# Side-chain chemistry of a nanobody against an ASCH domain-containing protein

The site on this ASCH domain-containing protein poses a mixed chemical problem. Its helices, strands and loops set nonpolar side chains beside both acids and bases, so a binder must cover greasy surface without stranding a charge. All structures and binding effects here are computed, not measured, and may be mistaken.

Target sequence: MTDHQSLPRAEFGFPGPLRDRLVAAVLSGAKTTTTSLAVGYRVAGEPLPQVGGRSVLVDSAERPLAVLETVEVRVLPLGHVELAHAVDEGEGHATLAAWRADHEAFWHSPELRASLGDPEFTVDDGTEVVTERFRVERRL

Starting nanobody: EVQLVESGGGVVQPGGSLRLSCVASRITVSSVNMAWYRQTPGNQRDWLATILTNGNTYYADSVKGRFTVSRDNAKNTVYLQMNSLRPEDTALYYCRDLFRGYWGQGTLVTVSS

Predicted starting complex, target first:
């Protein structure tokens, strides 16, 4: 068994065009950060990411592509996410407003709301988010 | 079931101070992140302040420097100290358990000259 087969999966977005773009951004080096909802970890029964934690980046077909290492983790209100972090998410946003609008569309999507078990889920500036910085440890 | 009971609201003149309390039951306030929000009629609730389990605090720009969130673990209570109050601070104030998303009933603050 190779060591990556026992690692948790790093799944950006849902399978499809968004995941494909995010995966490409990670592999190109444009994406080195991500933002997730703290409530998502609680609903899934999963621990928060930890510095030094490793995960396997997977594509939309669930094929392993790289091992990622988490180098920074913060829990903070959504309203305190900084532009430098948003830029490093690698989605081409030049402003927090653009970054926020895209993330709200994702977090308010029917698929995300269903995964949280809350069809009325909404975010505000006090919403707890988990920010991570990571690096590609190795390609598979 | 979690219950959050806010108190300490009232009528105060501009420039005045109030301390709001949020007494919790069936949760330990030091074990979850807690927040304060406020709401004016016809508007969404606005986030004001958060206190994390590790003690770190965060504030909305509109209240930073004037409001302070804190907690007293022995009394299972979260506080919002409000200084330099302005008429636009008039609102119904809520505390919130950020782990399960429960809200309190609210306490009314009226700032009028």
């Amino acid at each position: 068994m190779t060591d990556h087969q026992s690692l948790p999966r790093a799944e950006f977005g849902f399978p499809g065009p968004l995941r494909d773009r995010l995966v490409a951004a990670v592999l190109s080096g444009a994406k080195t950060t991500t933002t997730s909802l703290a409530v998502g970890y609680r609903v899934a029964g999963e621990p928060l990411p930890q510095v030094g934690g490793r995960s396997v980046l997977v594509d939309s077909a669930e094929r392993p592509l790289a091992v990622l290492e988490t180098v920074e983790v913060r829990v903070l209100p959504l309203g305190h996410v900084e532009l430098a972090h948003a830029v490093d998410e690698g989605e081409g946003h030049a402003t927090l407003a653009a970054w926020r609008a895209d993330h709200e569309a994702f977090w308010h999507s029917p698929e995300l709301r269903a995964s949280l078990g809350d069809p009325e889920f909404t975010v505000d500036d006090g919403t707890e988010v988990v920010t991570e910085r990571f690096r590609v440890e190795r390609r598979l | 079931e979690v219950q959050l009971v806010e108190s300490g609201g009232g009528v105060v003149q501009p420039g005045g101070s109030l301390r709001l309390s949020c007494v919790a039951s069936r949760i330990t306030v030091s074990s979850v992140n807690m927040a304060w929000y406020r709401q004016t009629p016809g508007n969404q609730r606005d986030w004001l302040a958060t206190i994390l389990t590790n003690g770190n605090t965060y504030y909305a720009d509109s209240v930073k420097g004037r409001f302070t969130v804190s907690r007293d673990n022995a009394k299972n209570t979260v506080y919002l100290q409000m200084n330099s109050l302005r008429p636009e601070d008039t609102a119904l104030y809520y505390c919130r358990d950020l782990f399960r998303g429960y809200w309190g009933q609210g306490t009314l603050v009226t700032v009028s000259s």

Numbering is sequential along each chain, not by an antibody scheme. Every swap is made in the binder, on the current lead, which is initially the starting nanobody. That design has no reliably predicted binding position.

## 1. Positions 52, 58 and 99

With serine in place of Leu52, lysine in place of Tyr58 and tryptophan in place of Phe99, our calculations indicate that complex formation is less favored. Neither design settles convincingly on the target, so contacts cannot explain the difference. The starting design stays.

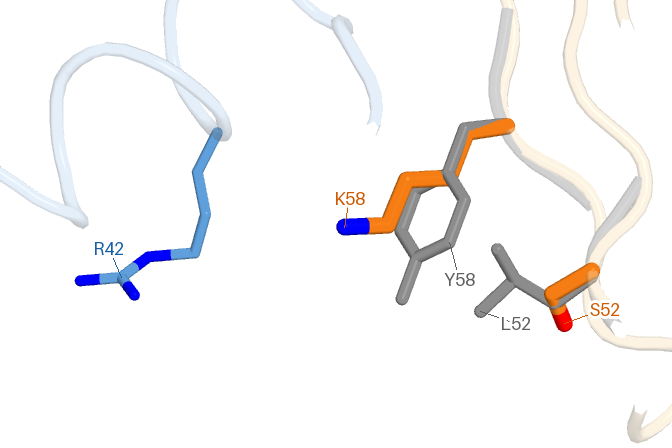
Lys58 and Ser52 near target Arg42, with the old binder overlaid on the new pose (old side chains gray, new orange, target blue). Here and below, any dashes link polar atoms that lie close in one sampled model; the description keeps to bonds found in a majority of the models.

## 2. Position 59

Arginine in place of Tyr59 would, on this prediction, make binding stronger. A defined complex appears, with this CDR2 residue hydrogen-bonded to target His80. The bond involves backbone, so it does not explain why arginine helps. This mutant becomes the current lead.

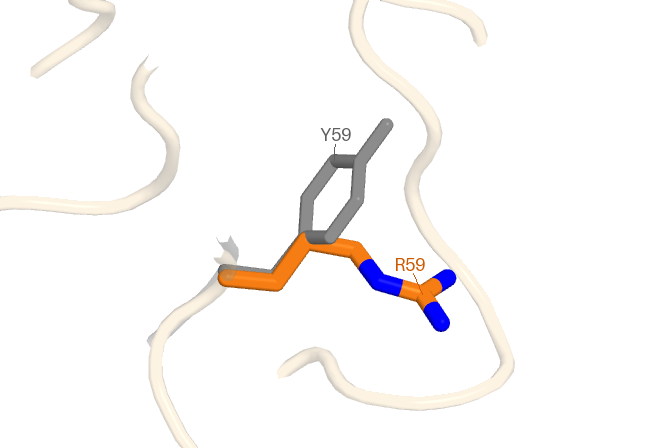
Arginine in place of Tyr59, with no target residue close enough to draw.

## 3. Positions 58, 98 and 99

When arginine goes in place of both Tyr58 and Leu98, and leucine in place of Phe99, predicted affinity falls sharply. In the current lead, Tyr58 rests against target Leu76, Pro77 and His80, while in CDR3 Leu98 meets target Glu128 and Phe99 meets target Arg42. The mutant has no dependable pose, perhaps because two broad rings are lost, and is dropped.

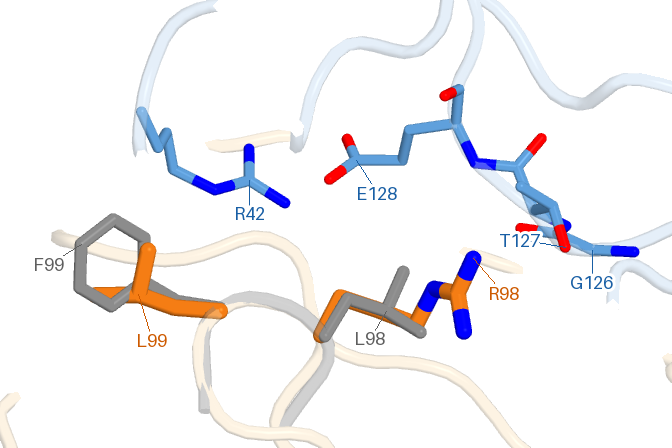
Arg98 and Leu99 overlaid on the earlier pose, beside target Arg42 and Glu128.

## 4. Positions 31, 52 and 59

For asparagine in place of Ser31, phenylalanine in place of Leu52 and tyrosine in place of Arg59, calculations indicate a strongly disfavored complex. Ser31 makes no lasting contact, and Leu52 only grazes target Val75 and Glu128. The pose becomes uncertain, which could reflect either a bulkier residue 52 or the undoing of the earlier swap. The current lead stands.

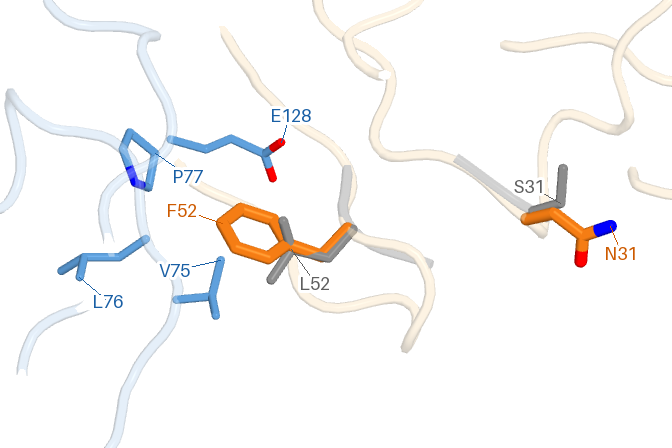
Phe52 and Asn31 overlaid on the earlier pose, with target Val75 and Glu128.

## 5. Positions 52, 58 and 98

Alanine in place of Leu52, phenylalanine in place of Tyr58 and methionine in place of Leu98 are predicted to make binding much weaker. Phenylalanine keeps the ring that lies on target Leu76, Pro77 and His80, and methionine stays nonpolar, yet no reliable complex forms. Hydrophobicity alone seems insufficient, and the swaps are discarded.

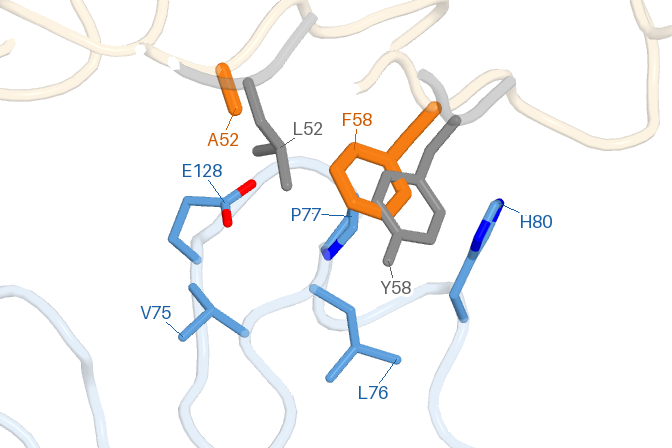
Phe58 and Ala52 with target Val75, Leu76, Pro77 and His80.

## 6. Positions 33, 56 and 100

Put serine in place of Asn33, aspartate in place of Asn56 and asparagine in place of Arg100, and predicted affinity rises. In CDR1, Ser33 keeps the hydrogen bond to target Glu128, although packing on that glutamate by residues 33 and 98 is lost. Residues 56 and 100 make no persistent contact before or after, leaving the gain unexplained. All three swaps carry forward.

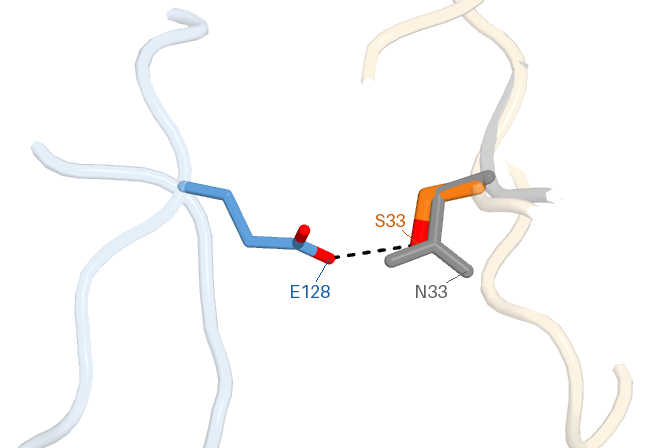
Serine in place of Asn33, beside target Glu128.

## 7. Position 32

Isoleucine in place of Val32 is, by our calculations, roughly neutral toward complex formation. Neither side chain engages the target steadily, so the extra carbon presumably has nothing there to cover. Valine stays.

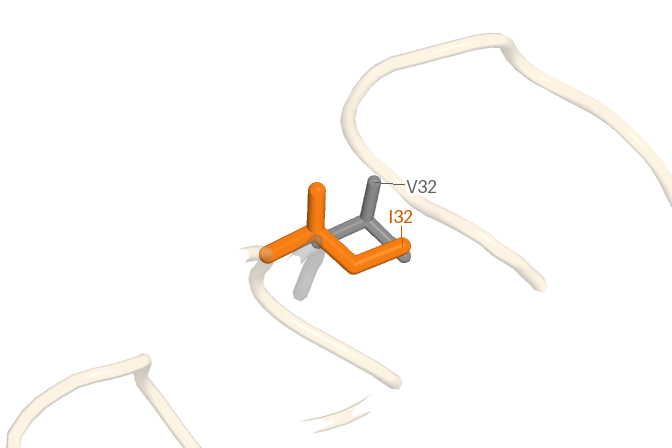
Isoleucine in place of Val32, with no target residue within drawing range.

## 8. Positions 31, 53 and 96

With leucine in place of Ser31, valine in place of Thr53 and glycine in place of Arg96, binding is predicted to be stronger. Residues 31 and 53 still lack stable contacts. Arg96's faint touch on target Asp124 disappears, while framework Arg45 forms a salt bridge with that aspartate and Phe99 gains packing on target Ala38. Removing one arginine may make way for a better-placed one. This mutant becomes the current lead.

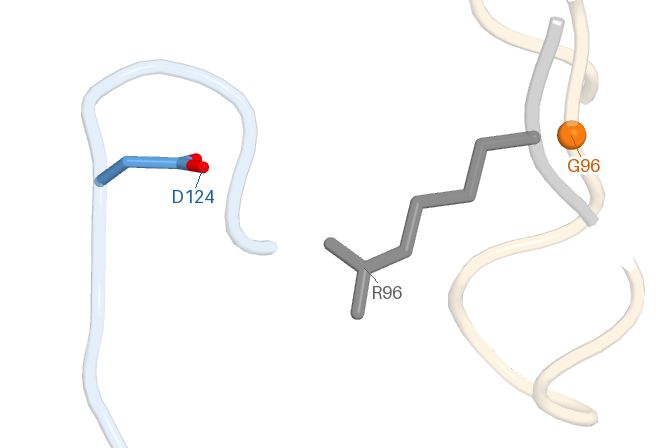
Glycine in place of Arg96, near target Asp124.

## 9. Positions 31, 33 and 59

When aspartate goes in place of Leu31, asparagine in place of Ser33 and tyrosine in place of Arg59, modelled affinity rises. Asn33 both hydrogen-bonds to target Glu128 and packs against it, plausibly because its amide reaches farther than serine's hydroxyl. Tyr59 keeps the backbone bond to target His80, so arginine is dispensable in this background. Asp31 finds no regular partner. All three swaps are kept.

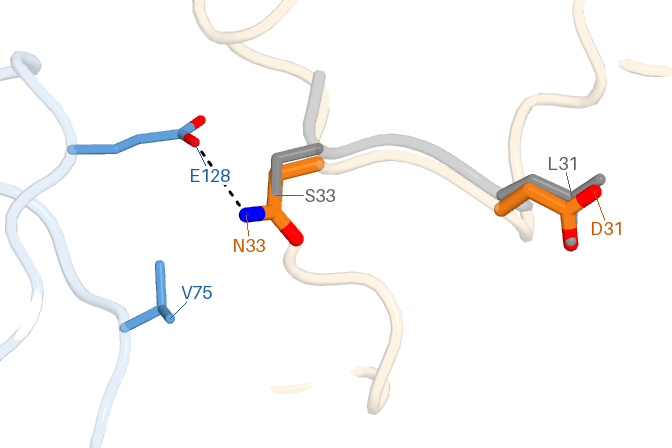
Asn33 and Asp31 with target Val75 and Glu128.

## 10. Positions 58, 98 and 99

For aspartate in place of Tyr58, phenylalanine in place of Leu98 and tryptophan in place of Phe99, calculations indicate a far less favorable complex. In the current lead, Tyr58 also hydrogen-bonds to target Arg74, and Phe99 adds a backbone bond to target Arg42. Aspartate cannot supply a ring's packing, and the enlarged CDR3 residues may crowd the interface. No clear pose survives, and the mutant is dropped.

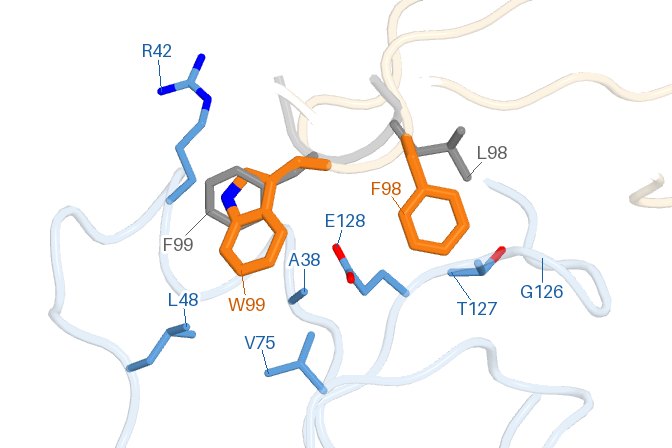
Trp99 and Phe98 with target Ala38, Arg42 and Glu128.

## 11. Positions 33, 59 and 98

Arginine in place of Asn33, histidine in place of Tyr59 and serine in place of Leu98 would make predicted binding much weaker. Arginine could pair with target Glu128 but may be too long for asparagine's niche. Serine gives up leucine's light contact with target Val39, Gly126, Thr127 and Glu128. The model cannot place this mutant, and the current lead stays.

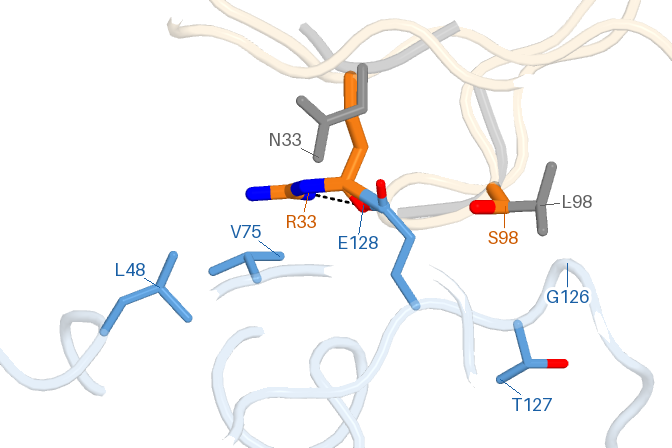
Arg33 and Ser98 with target Gly126, Thr127 and Glu128.

## 12. Positions 58, 98 and 100

Put isoleucine in place of both Tyr58 and Leu98, and aspartate in place of Asn100, and computed affinity drops steeply. Isoleucine offers neither a flat face for target Pro77 nor a hydroxyl for target Arg74. Asn100 only brushes target Arg42, and an opposite charge there does not rescue the pose. None of the swaps is kept.

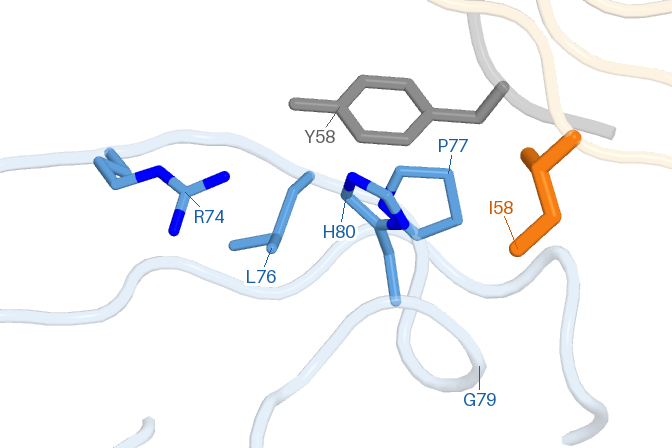
Isoleucine in place of Tyr58, with target Arg74, Leu76, Pro77 and His80.

## 13. Positions 31, 32 and 96

With isoleucine in place of both Asp31 and Val32, and arginine in place of Gly96, our calculations strongly disfavor the complex. Residues 31 and 32 remain without steady contacts. Arg96 again skims target Asp124, and Leu98 regains packing on target Glu128. However, Arg45 loses its salt bridge, Thr50 its packing on target Pro77, and Phe99 its packing on target Ala38. This largely mirrors mutant 8, suggesting that the two arginines compete. The current lead is retained.

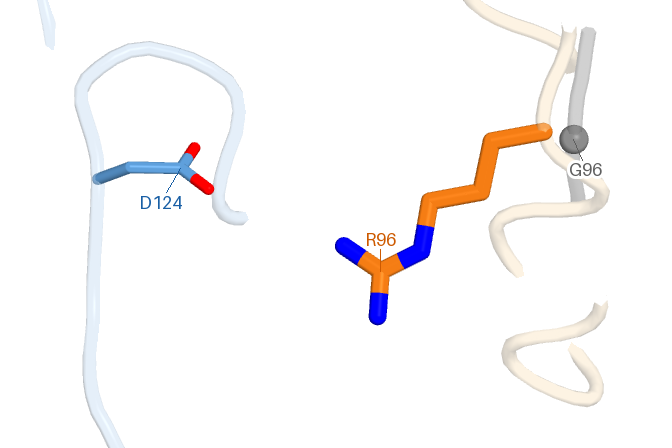
Arginine in place of Gly96, near target Asp124.

## 14. Positions 33, 53 and 100

Aspartate in place of Asn33, phenylalanine in place of Val53 and arginine in place of Asn100 are expected to weaken binding greatly. Aspartate exchanges a hydrogen-bond donor for a charge that should repel target Glu128, though the other swaps, at positions with little or no contact, may contribute. The mutant lacks a trustworthy pose and is set aside.

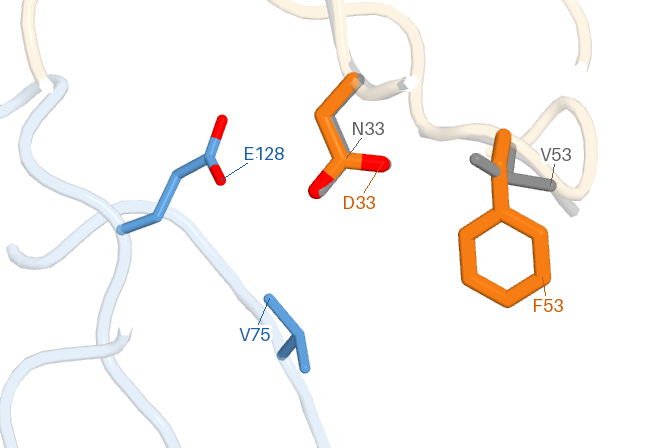
Asp33 and Phe53 overlaid on the earlier pose, with target Val75 and Glu128.

## 15. Positions 58, 98 and 100

When threonine goes in place of Tyr58, asparagine in place of Leu98 and serine in place of Asn100, predicted affinity falls heavily. Threonine has a hydroxyl but probably cannot reach target Arg74 or cover target Leu76 and Pro77, and residue 98 turns polar. No well-defined complex emerges, and the current lead stands.

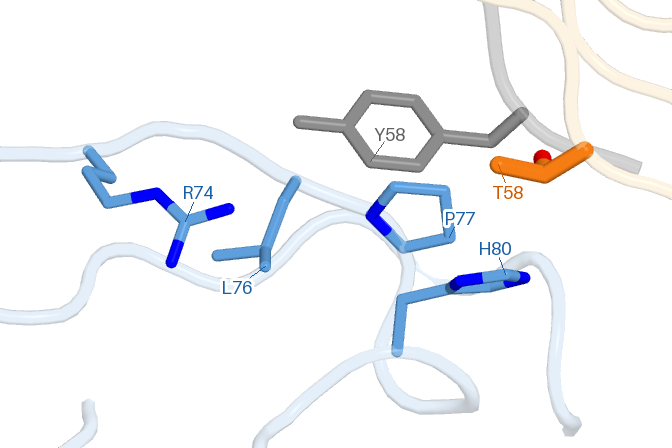
Threonine in place of Tyr58, with target Arg74, Leu76, Pro77 and His80.

## 16. Position 100

Arginine in place of Asn100, on its own, is calculated to disfavor complex formation strongly. Both residues only graze target Arg42, but the pose shifts, possibly through repulsion between like charges. This swap may therefore account for some of the loss in mutant 14, and its reverse for the gain in mutant 6. Asparagine stays.

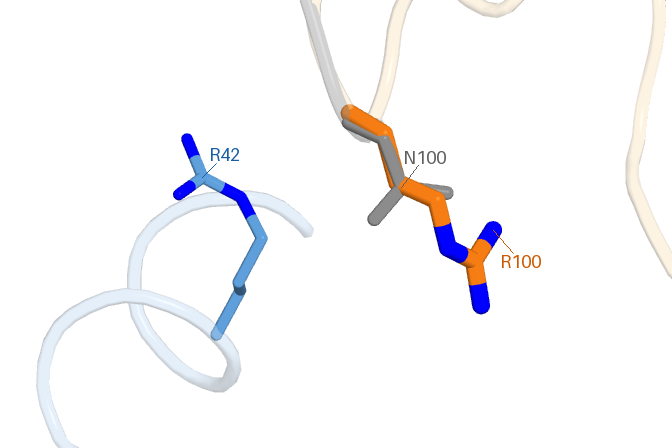
Arginine in place of Asn100, beside target Arg42.

## What the predictions favor

The best design overall is mutant 9, which has a confidently modelled interface and is predicted to bind far better than the start. It differs from the start at Asp31, Val53, Asp56, Gly96 and Asn100.

Final sequence: EVQLVESGGGVVQPGGSLRLSCVASRITVSDVNMAWYRQTPGNQRDWLATILVNGDTYYADSVKGRFTVSRDNAKNTVYLQMNSLRPEDTALYYCGDLFNGYWGQGTLVTVSS

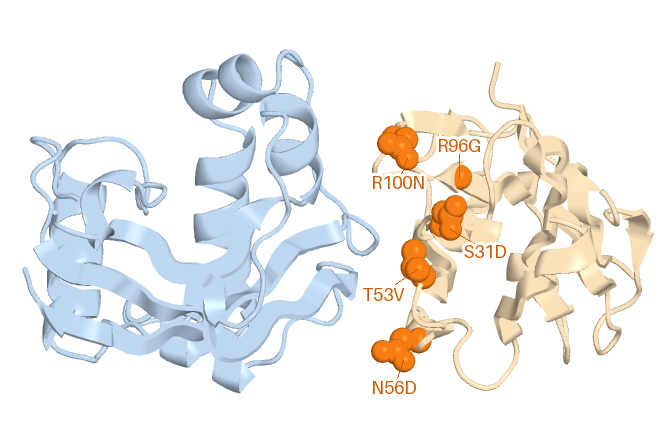
The final complex, with the target pale blue, the binder pale orange and side chains that differ from the start as orange spheres.

The predictions favor aromatic cover for the target's Leu76, Pro77 and His80. Binder Tyr58 supplies it while hydrogen-bonding to target Arg74, supported by Thr50, the backbone bond at position 59, and framework Trp47, which also packs on target Asp125 and Gly126. Binder Phe99 covers target Ala38 and Arg42.

The target's acids favor well-placed polar partners: a compact, neutral donor such as Asn33 for Glu128, and Tyr37's hydroxyl with Arg45's charge for Asp124. Glycine at 96 appears to leave room for that salt bridge.

The clearest thing to avoid is arginine at 100, near target Arg42, and probably also arginine at 96 or a charge at 33. Tyr58, Leu98 and Phe99 seem best retained, since every mutant altering them fares worse in prediction, although none was swapped alone.